# Design review: a nanobody against a PTS EIIA type-2 domain

The target is a PTS EIIA type-2 domain-containing protein from Bacillota.

Target sequence: MVTSILDIQHIAFDSSVTTKDEALQFIADFAKEKEIVKSAKTYYKGLKKREQEVTTGFKSSIAIPHCKHKTVKKPALMLVKFTNPIEWESMDHQPVHMTFALAIPEGKNQEHLTLLSTISRALIDETFTKSIIEAATAEELHATIQNKLLAQSD

Starting nanobody, numbered sequentially along the chain: QVQLQESGGGLVQPGGSLRLSCAASGFSLGFDTMNWVRQAPGEGREWVSSITWDGSRTYYADSVKGRFTIARDNVKNTLYLLMDSLKSDDTAVYYCARGLLPGPGPADEMISWGQGTQVTVSS

Predicted starting complex, target first:
Amino acid sequence: MVTSILDIQHIAFDSSVTTKDEALQFIADFAKEKEIVKSAKTYYKGLKKREQEVTTGFKSSIAIPHCKHKTVKKPALMLVKFTNPIEWESMDHQPVHMTFALAIPEGKNQEHLTLLSTISRALIDETFTKSIIEAATAEELHATIQNKLLAQSD
Amino acid sequence: QVQLQESGGGLVQPGGSLRLSCAASGFSLGFDTMNWVRQAPGEGREWVSSITWDGSRTYYADSVKGRFTIARDNVKNTLYLLMDSLKSDDTAVYYCARGLLPGPGPADEMISWGQGTQVTVSS
Repeated sequence: MVTSILDIQHIAFDSSVTTKDEALQFIADFAKEKEIVKSAKTYYKGLKKREQEVTTGFKSSIAIPHCKHKTVKKPALMLVKFTNPIEWESMDHQPVHMTFALAIPEGKNQEHLTLLSTISRALIDETFTKSIIEAATAEELHATIQNKLLAQSD
Repeated sequence: QVQLQESGGGLVQPGGSLRLSCAASGFSLGFDTMNWVRQAPGEGREWVSSITWDGSRTYYADSVKGRFTIARDNVKNTLYLLMDSLKSDDTAVYYCARGLLPGPGPADEMISWGQGTQVTVSS
């Protein structure tokens, strides 16, 4: 379960997005392209609705956009790294460059909440977050995250 | 297994004070943002306060800001809510909850809940 939490094909890099709304749209389109969701449009609206409740901007240039929605076919973690700084109303008042985007299917999902909690706890480790912000390739990001999550599950 | 047990509720006069406690077992508080959420009779759940895993940030609903104080003692694995200047509108069942995200979040993103403790503010 932990070893399949992040698919390397669910890692993307973008150099054109500059706003949170554009980033959420990019994530929704990416999720549809990877067949994580049934509808990009519906997922995008779900992400926006969740953002309006309370920001998902964390710190260390990271945000955790997510929503639970019927359009989600399977639980997934998507990583999208943005070249341009994006205002996300983060806890440390700094812009975001990296998103840990979480797609959560509707239904009985305590296991999915446990998965999201595991990812959230990894983000508390500032050595880890520095490593993922500094990583330059999908392979480096994937390995760094896989190793962190495996170490936590023991 | 993860368990959260609230205590310290009761009947108090308006203007009075209470200290709620939430004892955690089956996990260490030091890795989780912890929350107080309340539910008045016939109402939905209302987020009250959050404290980050390391205690470095606290958050309060506008309705309680300046009157309530959230605190954690990671050595005793216990969460607290100090409630001062209580009003009848504060009457509710108070739950502690383990948060999904490192910051404050909506009630449906809590991964563990206590059974609740009743607070009644009445003259």

All structures, and every judgment of whether binding rises, falls or holds, are computed rather than measured.

## G103D

Binder G103, in CDR3, only grazes target M91. Set against the starting design, the predicted affinity of G103D comes out far behind. The variant cannot be placed reliably on the target, perhaps because it brings a charge to a nonpolar surface. Glycine stays.

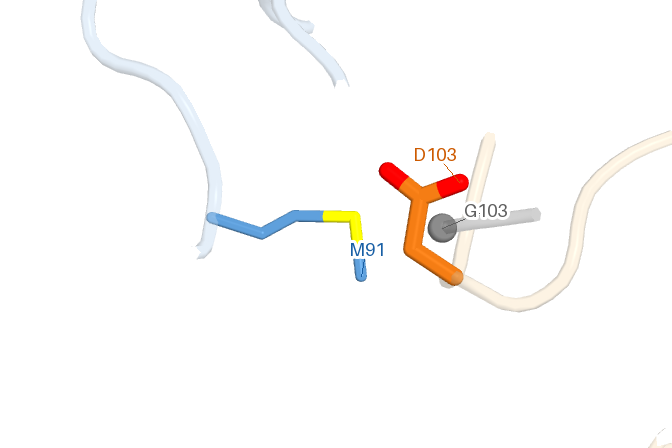
G103D beside target M91, with the old side chain gray, the new one orange and target residues blue. Here and below, any dashes link polar atoms that lie close in one sampled model; the text follows the consensus of the predictions, so the two can differ.

## E109D

Binder E109, in CDR3, forms a salt bridge with target R50 and a hydrogen bond to H66, and lies against both. With E109D, predicted binding goes up, making this the best design so far. D109 keeps both polar interactions and gives up only the packing against R50. The shorter side chain may hold the same partners at less cost in flexibility.

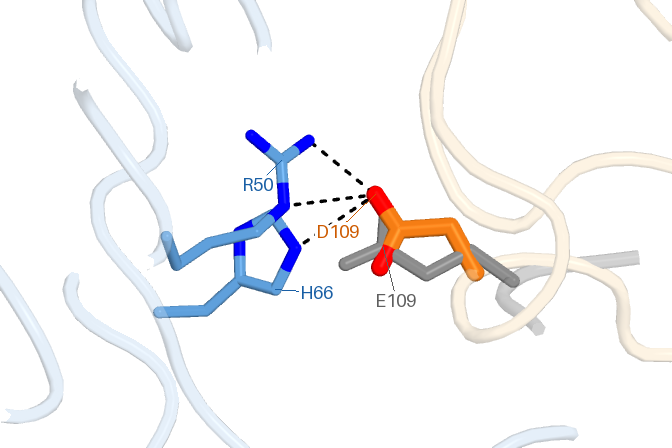
E109D with target R50 and H66.

## F31D and P106S

Binder F31, in CDR1, hydrogen-bonds through its backbone to target R121, while P106, in CDR3, rests on target R50 and E53. Compared with the best design so far, F31D with P106S is predicted to reduce affinity, and neither is kept.

S106 retains both contacts and binder D108 reaches target K68, but D31 has no stable partner. Binder D32 loses its salt bridge to target R121, and binder I111 leaves target L113. A looser hold on R121 may contribute.

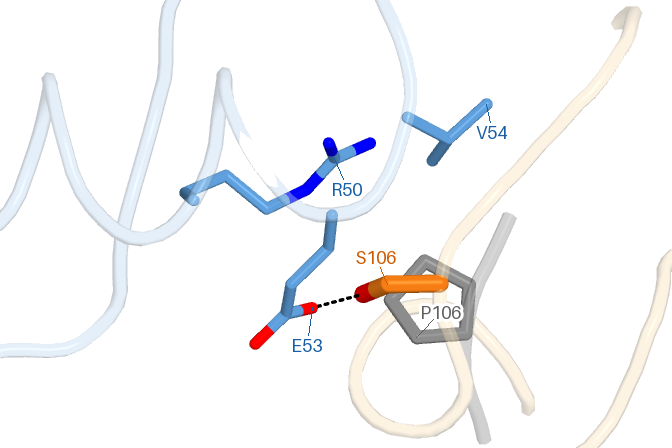
P106S with target R50, E53 and V54.

## P106S

Here the binder proline lying on target R50 and E53 is replaced on its own. One would expect this variant to bind far more weakly, and it is set aside. No dependable bound structure emerges. Proline may brace this version of the loop, though the contacts do not explain why the loss is milder alongside F31D.

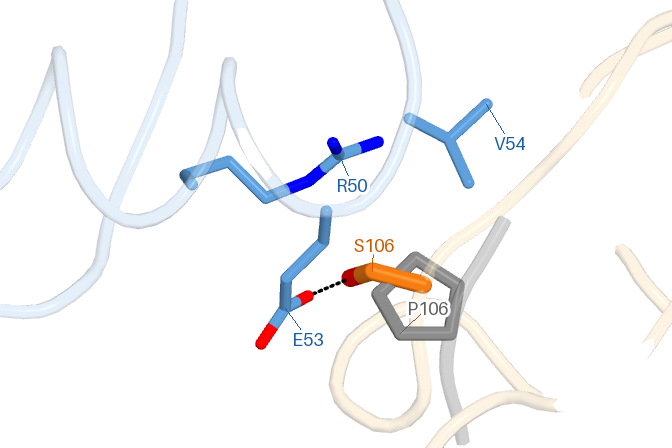
P106S near target R50, E53 and V54.

## D32Y, G103I, P106S and I111D

Binder D32, in CDR1, pairs with target R121. In CDR3, G103 skims target M91, P106 meets target R50 and E53, and I111 touches target L113 while its backbone bonds to target Q110. The variant is a keeper, modelled to bind better, and all four substitutions carry forward.

I103 nestles against target T56, F58, I64 and M91. Binder W47, in the framework, gains target E53 and V54, and binder T52 gains target M91. S106 still touches target R50, whereas Y32 and D111 make no lasting contact. Filling a largely hydrophobic patch plausibly outweighs the losses, but no substitution can be credited alone.

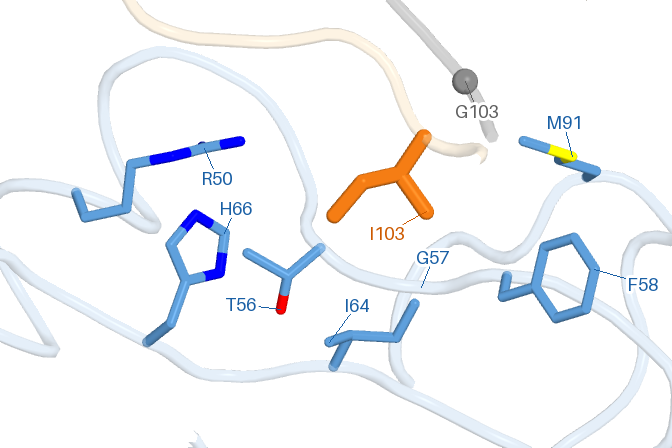
G103I among target T56, F58, I64 and M91.

## I103E and D108N

In CDR3, I103 covers target T56, F58, I64 and M91, and D108 touches target K68. If I103E and D108N are introduced, the computed verdict is severe impairment, so both are discarded. No binding arrangement is convincing. As with G103D, burying an acid is a likely penalty, although D108N may share the blame.

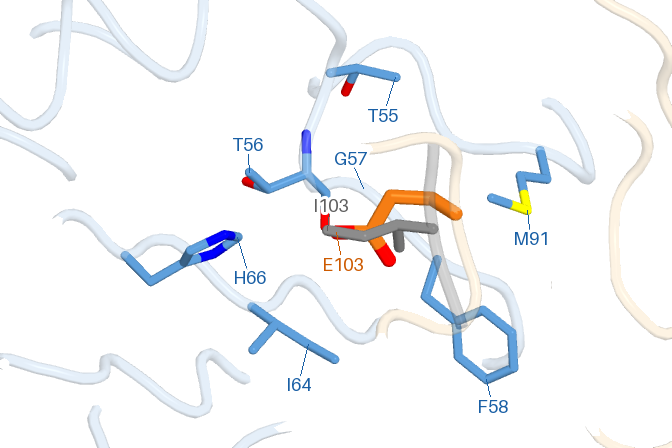
I103E among target T56, F58, I64 and M91.

## R57P, Y59N, D108N and D109P

In CDR2, R57 lies along target M91 and bonds to its backbone, while Y59 brushes target V54, T55 and M91. In CDR3, D108 touches target K68, and D109 holds target R50 and H66. The variant's predicted affinity falls far behind the best design so far, which stands.

P57 still touches target M91 but loses the hydrogen bond, N59 only skims target V54, and N108 disengages. P109 meets target L116 instead of R50 and H66. New bonds from binder D54 to target K59 and binder S106 to target E53 apparently cannot compensate. Two added prolines may also distort the loops.

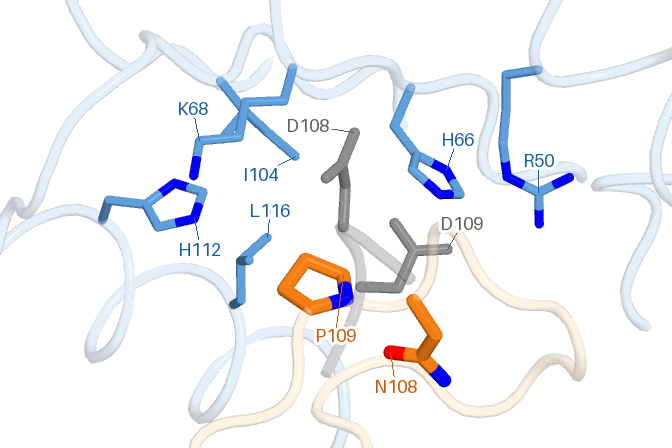
D109P and D108N with target R50, H66, K68 and L116.

## L100I, P104K, G105M and S106L

All four positions are in CDR3. L100 contacts target L113 and L116, with a backbone bond to target S120. P104 touches target V54, with a backbone bond to target R50. G105 grazes those last two, and S106 rests on target R50. Predicted binding goes down, and the set is dropped.

I100 adds target S117, and L106 adds target E53 and V54, but K104 loses the backbone bond and M105 finds no consistent partner. Binder W47 and T52 also lose their contacts, suggesting that the bulkier loop displaces its neighbours.

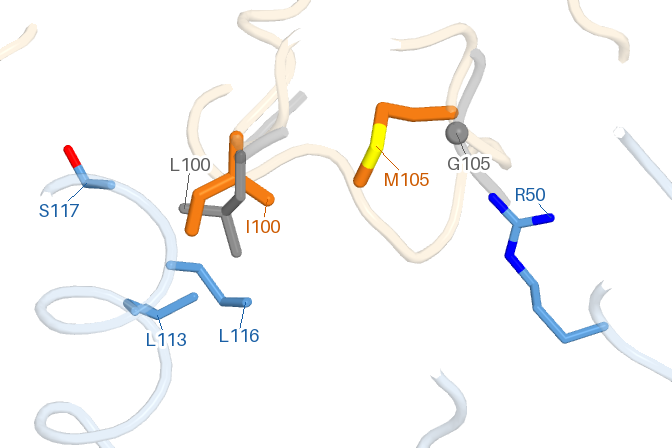
L100I and G105M with target R50, L113, L116 and S117.

## G30S

Binder G30, in CDR1, has no persistent target contact. G30S is predicted to preserve affinity and is not adopted. Serine finds no partner either, probably because the position lies outside the interface.

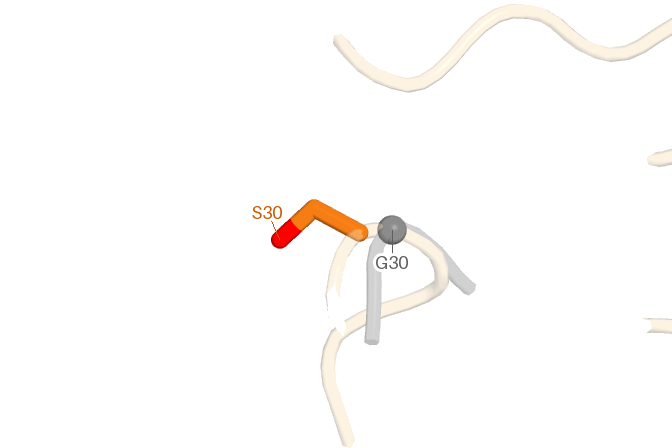
G30S, with no target residue near enough to draw.

## T52V

Binder T52, in CDR2, sits against target M91. One would expect T52V to bind more tightly, and it becomes the best design so far. V52 keeps that contact, while binder P102 gains target I124 and binder S106 hydrogen-bonds to target R50. Exchanging a hydroxyl for a methyl preserves the shape and likely suits the nonpolar methionine better.

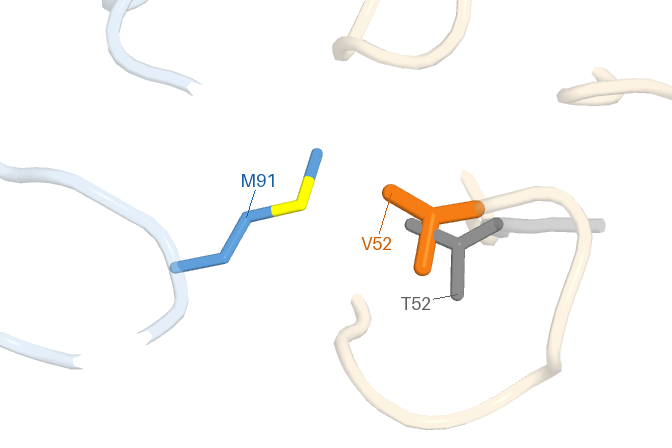
T52V beside target M91.

## L100I

Binder L100 leans on target L113 and L116 and bonds through its backbone to target S120. L100I alone brings no real gain or loss in modelled binding, so leucine stays. I100 keeps those contacts and adds target S117. This helical surface seems to accept either aliphatic shape, which suggests that the earlier loss involved the substitutions at 104–106.

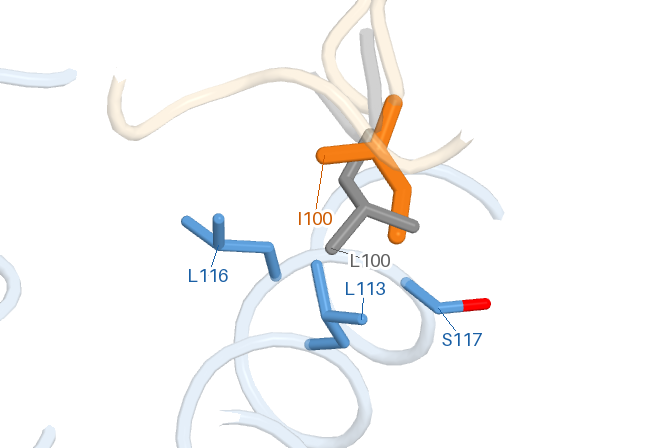
L100I with target L113, L116 and S117.

## S106I

Binder S106 touches and hydrogen-bonds to target R50. If S106I is introduced, the predicted verdict is impairment, and serine remains. I106 contacts target R50 and E53 without the hydrogen bond. A bulky hydrophobe probably suits this charged surface poorly, consistent with the variant containing S106L.

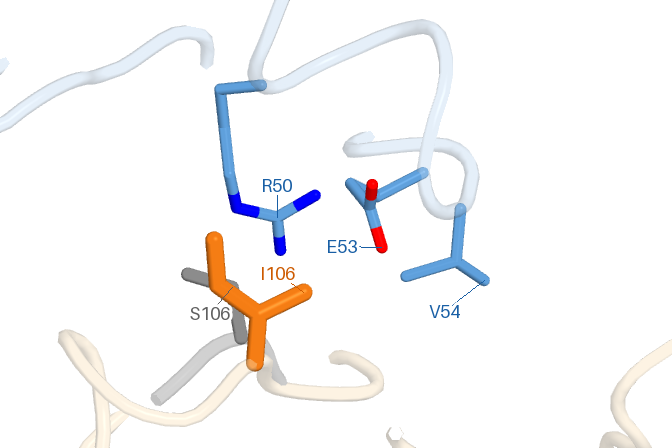
S106I with target R50, E53 and V54.

## I103Y

Binder I103 occupies the patch formed by target T56, F58, I64 and M91. The computed affinity of I103Y comes out far behind, so isoleucine is retained.

Y103 reaches the same four residues and bonds to the backbone of target T56, and further hydrogen bonds appear elsewhere. However, binder W47, R57 and Y59 lose their packing against target E53, M91 and V54, respectively. The ring may be too large to fit without shifting the binder.

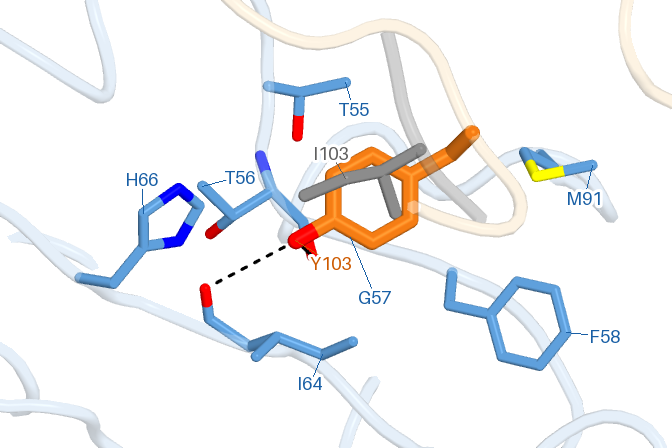
I103Y among target T56, F58, I64 and M91.

## W53P

Binder W53, in CDR2, lies against target I124. With W53P, predicted binding stays about level, and tryptophan is kept. P53 makes no sustained contact and some CDR3 packing disappears, while binder R57 gains a hydrogen bond to target H93. These changes may offset one another, or the ring may contribute little.

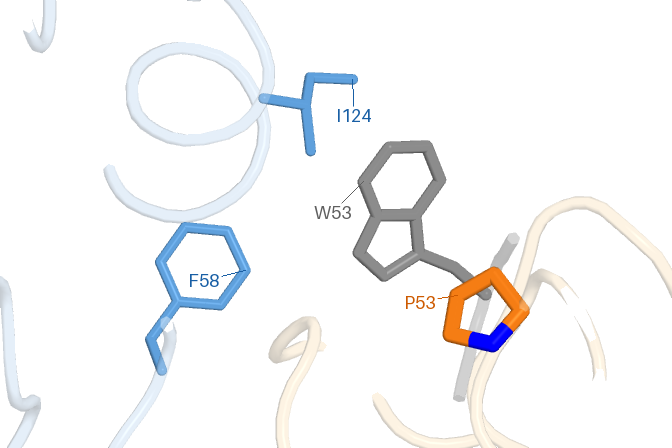
W53P with target F58 and I124.

## L101V

Binder L101, in CDR3, presses against target H66, L102 and L116. L101V is predicted to reduce affinity sharply and is rejected. V101 only grazes the target, binder P102 loses target I124, and binder I103 loses target I64 and M91. Valine seems too short to seat this stretch of the loop.

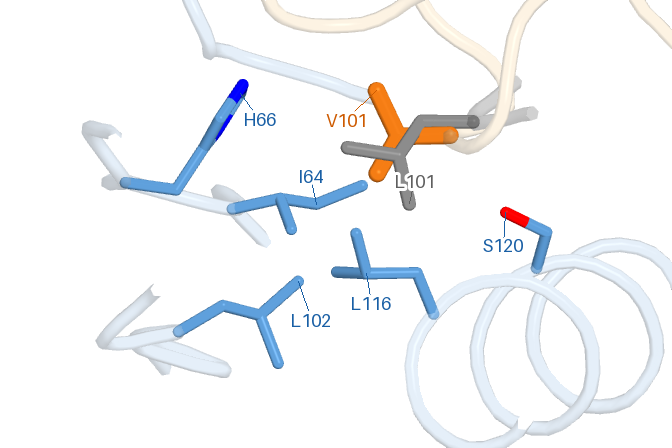
L101V with target I64, H66, L102 and L116.

## F31Y and L101Y

Binder F31 now has no regular target contact, while L101 meets target H66, L102 and L116. One would expect the variant with F31Y and L101Y to bind more tightly, and both carry forward.

Y101 contacts target H66, L102 and S117, and the Y31 backbone bonds to target R121. Binder Y32 and P102 also settle against that arginine, and binder L100 gains a backbone bond to target S117, although binder S106 loses its bond to target R50. The larger ring at 101 may fill the space better, but the two substitutions are not separated.

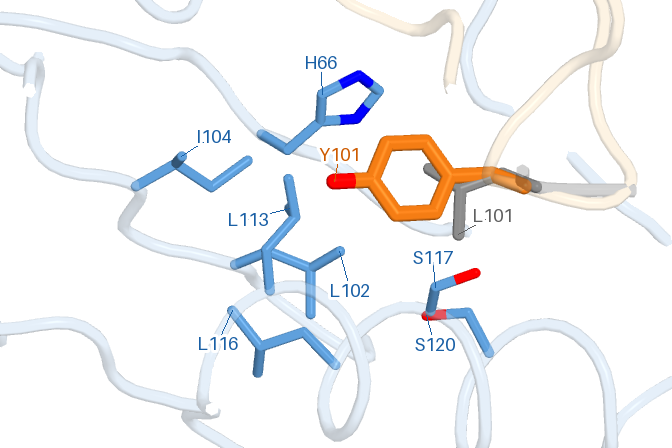
L101Y with target H66, L102, L116 and S117.

## P102N

Binder P102, in CDR3, fits among target F58, I64, S120, R121 and I124. P102N is one to drop, as it is modelled to bind far worse. N102 keeps only target F58, and binder Y32 and W53 lose packing too, despite new contacts from binder R57 and Y59. Proline probably supplies both a nonpolar surface and a rigid backbone that asparagine cannot match.

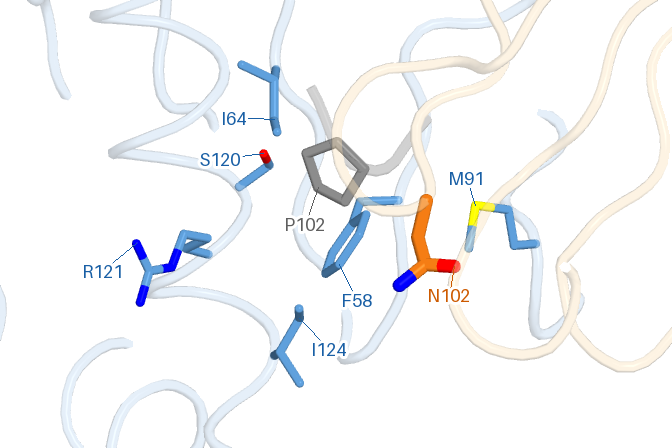
P102N among target F58, I64, S120, R121 and I124.

## The resulting design and what the target wants

The best design overall is the F31Y and L101Y variant, which also carries D32Y, T52V, G103I, P106S, E109D and I111D. It is predicted to bind far better than the start, with a confidently modelled interface.

Final sequence: QVQLQESGGGLVQPGGSLRLSCAASGFSLGYYTMNWVRQAPGEGREWVSSIVWDGSRTYYADSVKGRFTIARDNVKNTLYLLMDSLKSDDTAVYYCARGLYPIPGSADDMDSWGQGTQVTVSS

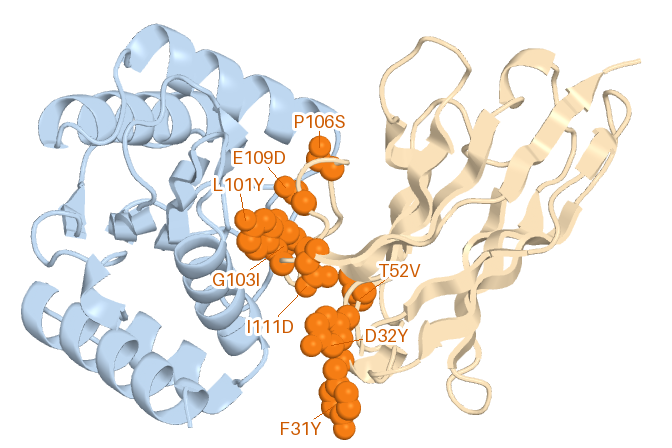
The final complex, with the target pale blue, the binder pale orange and side chains that differ from the start as orange spheres.

The predictions favor a hydrophobic CDR3 core at binder positions 100–103. Leucine or isoleucine serves at 100, against target L113. Position 101 prefers a side chain that reaches target H66 and L102, such as leucine or, alongside F31Y, tyrosine. Proline at 102 and isoleucine at 103 cover target F58 and I64.

Around that core, they favor aspartate at 109 for target R50 and H66, and valine at 52 for target M91. Binder W47, R57 and P104 add supporting contacts, and Y31 and Y32 meet target R121, though none is tested alone. Serine beats isoleucine at 106 in the later loop but fares far worse than proline in the earlier one, so that choice depends on context. Positions 30 and 53 each tolerate the one substitution tried.

The predictions argue against acids or tyrosine at 103, shortening 101 to valine, asparagine at 102 and bulky hydrophobes at 106. Extra hydrogen bonds are no assurance of better predicted binding when existing packing is lost.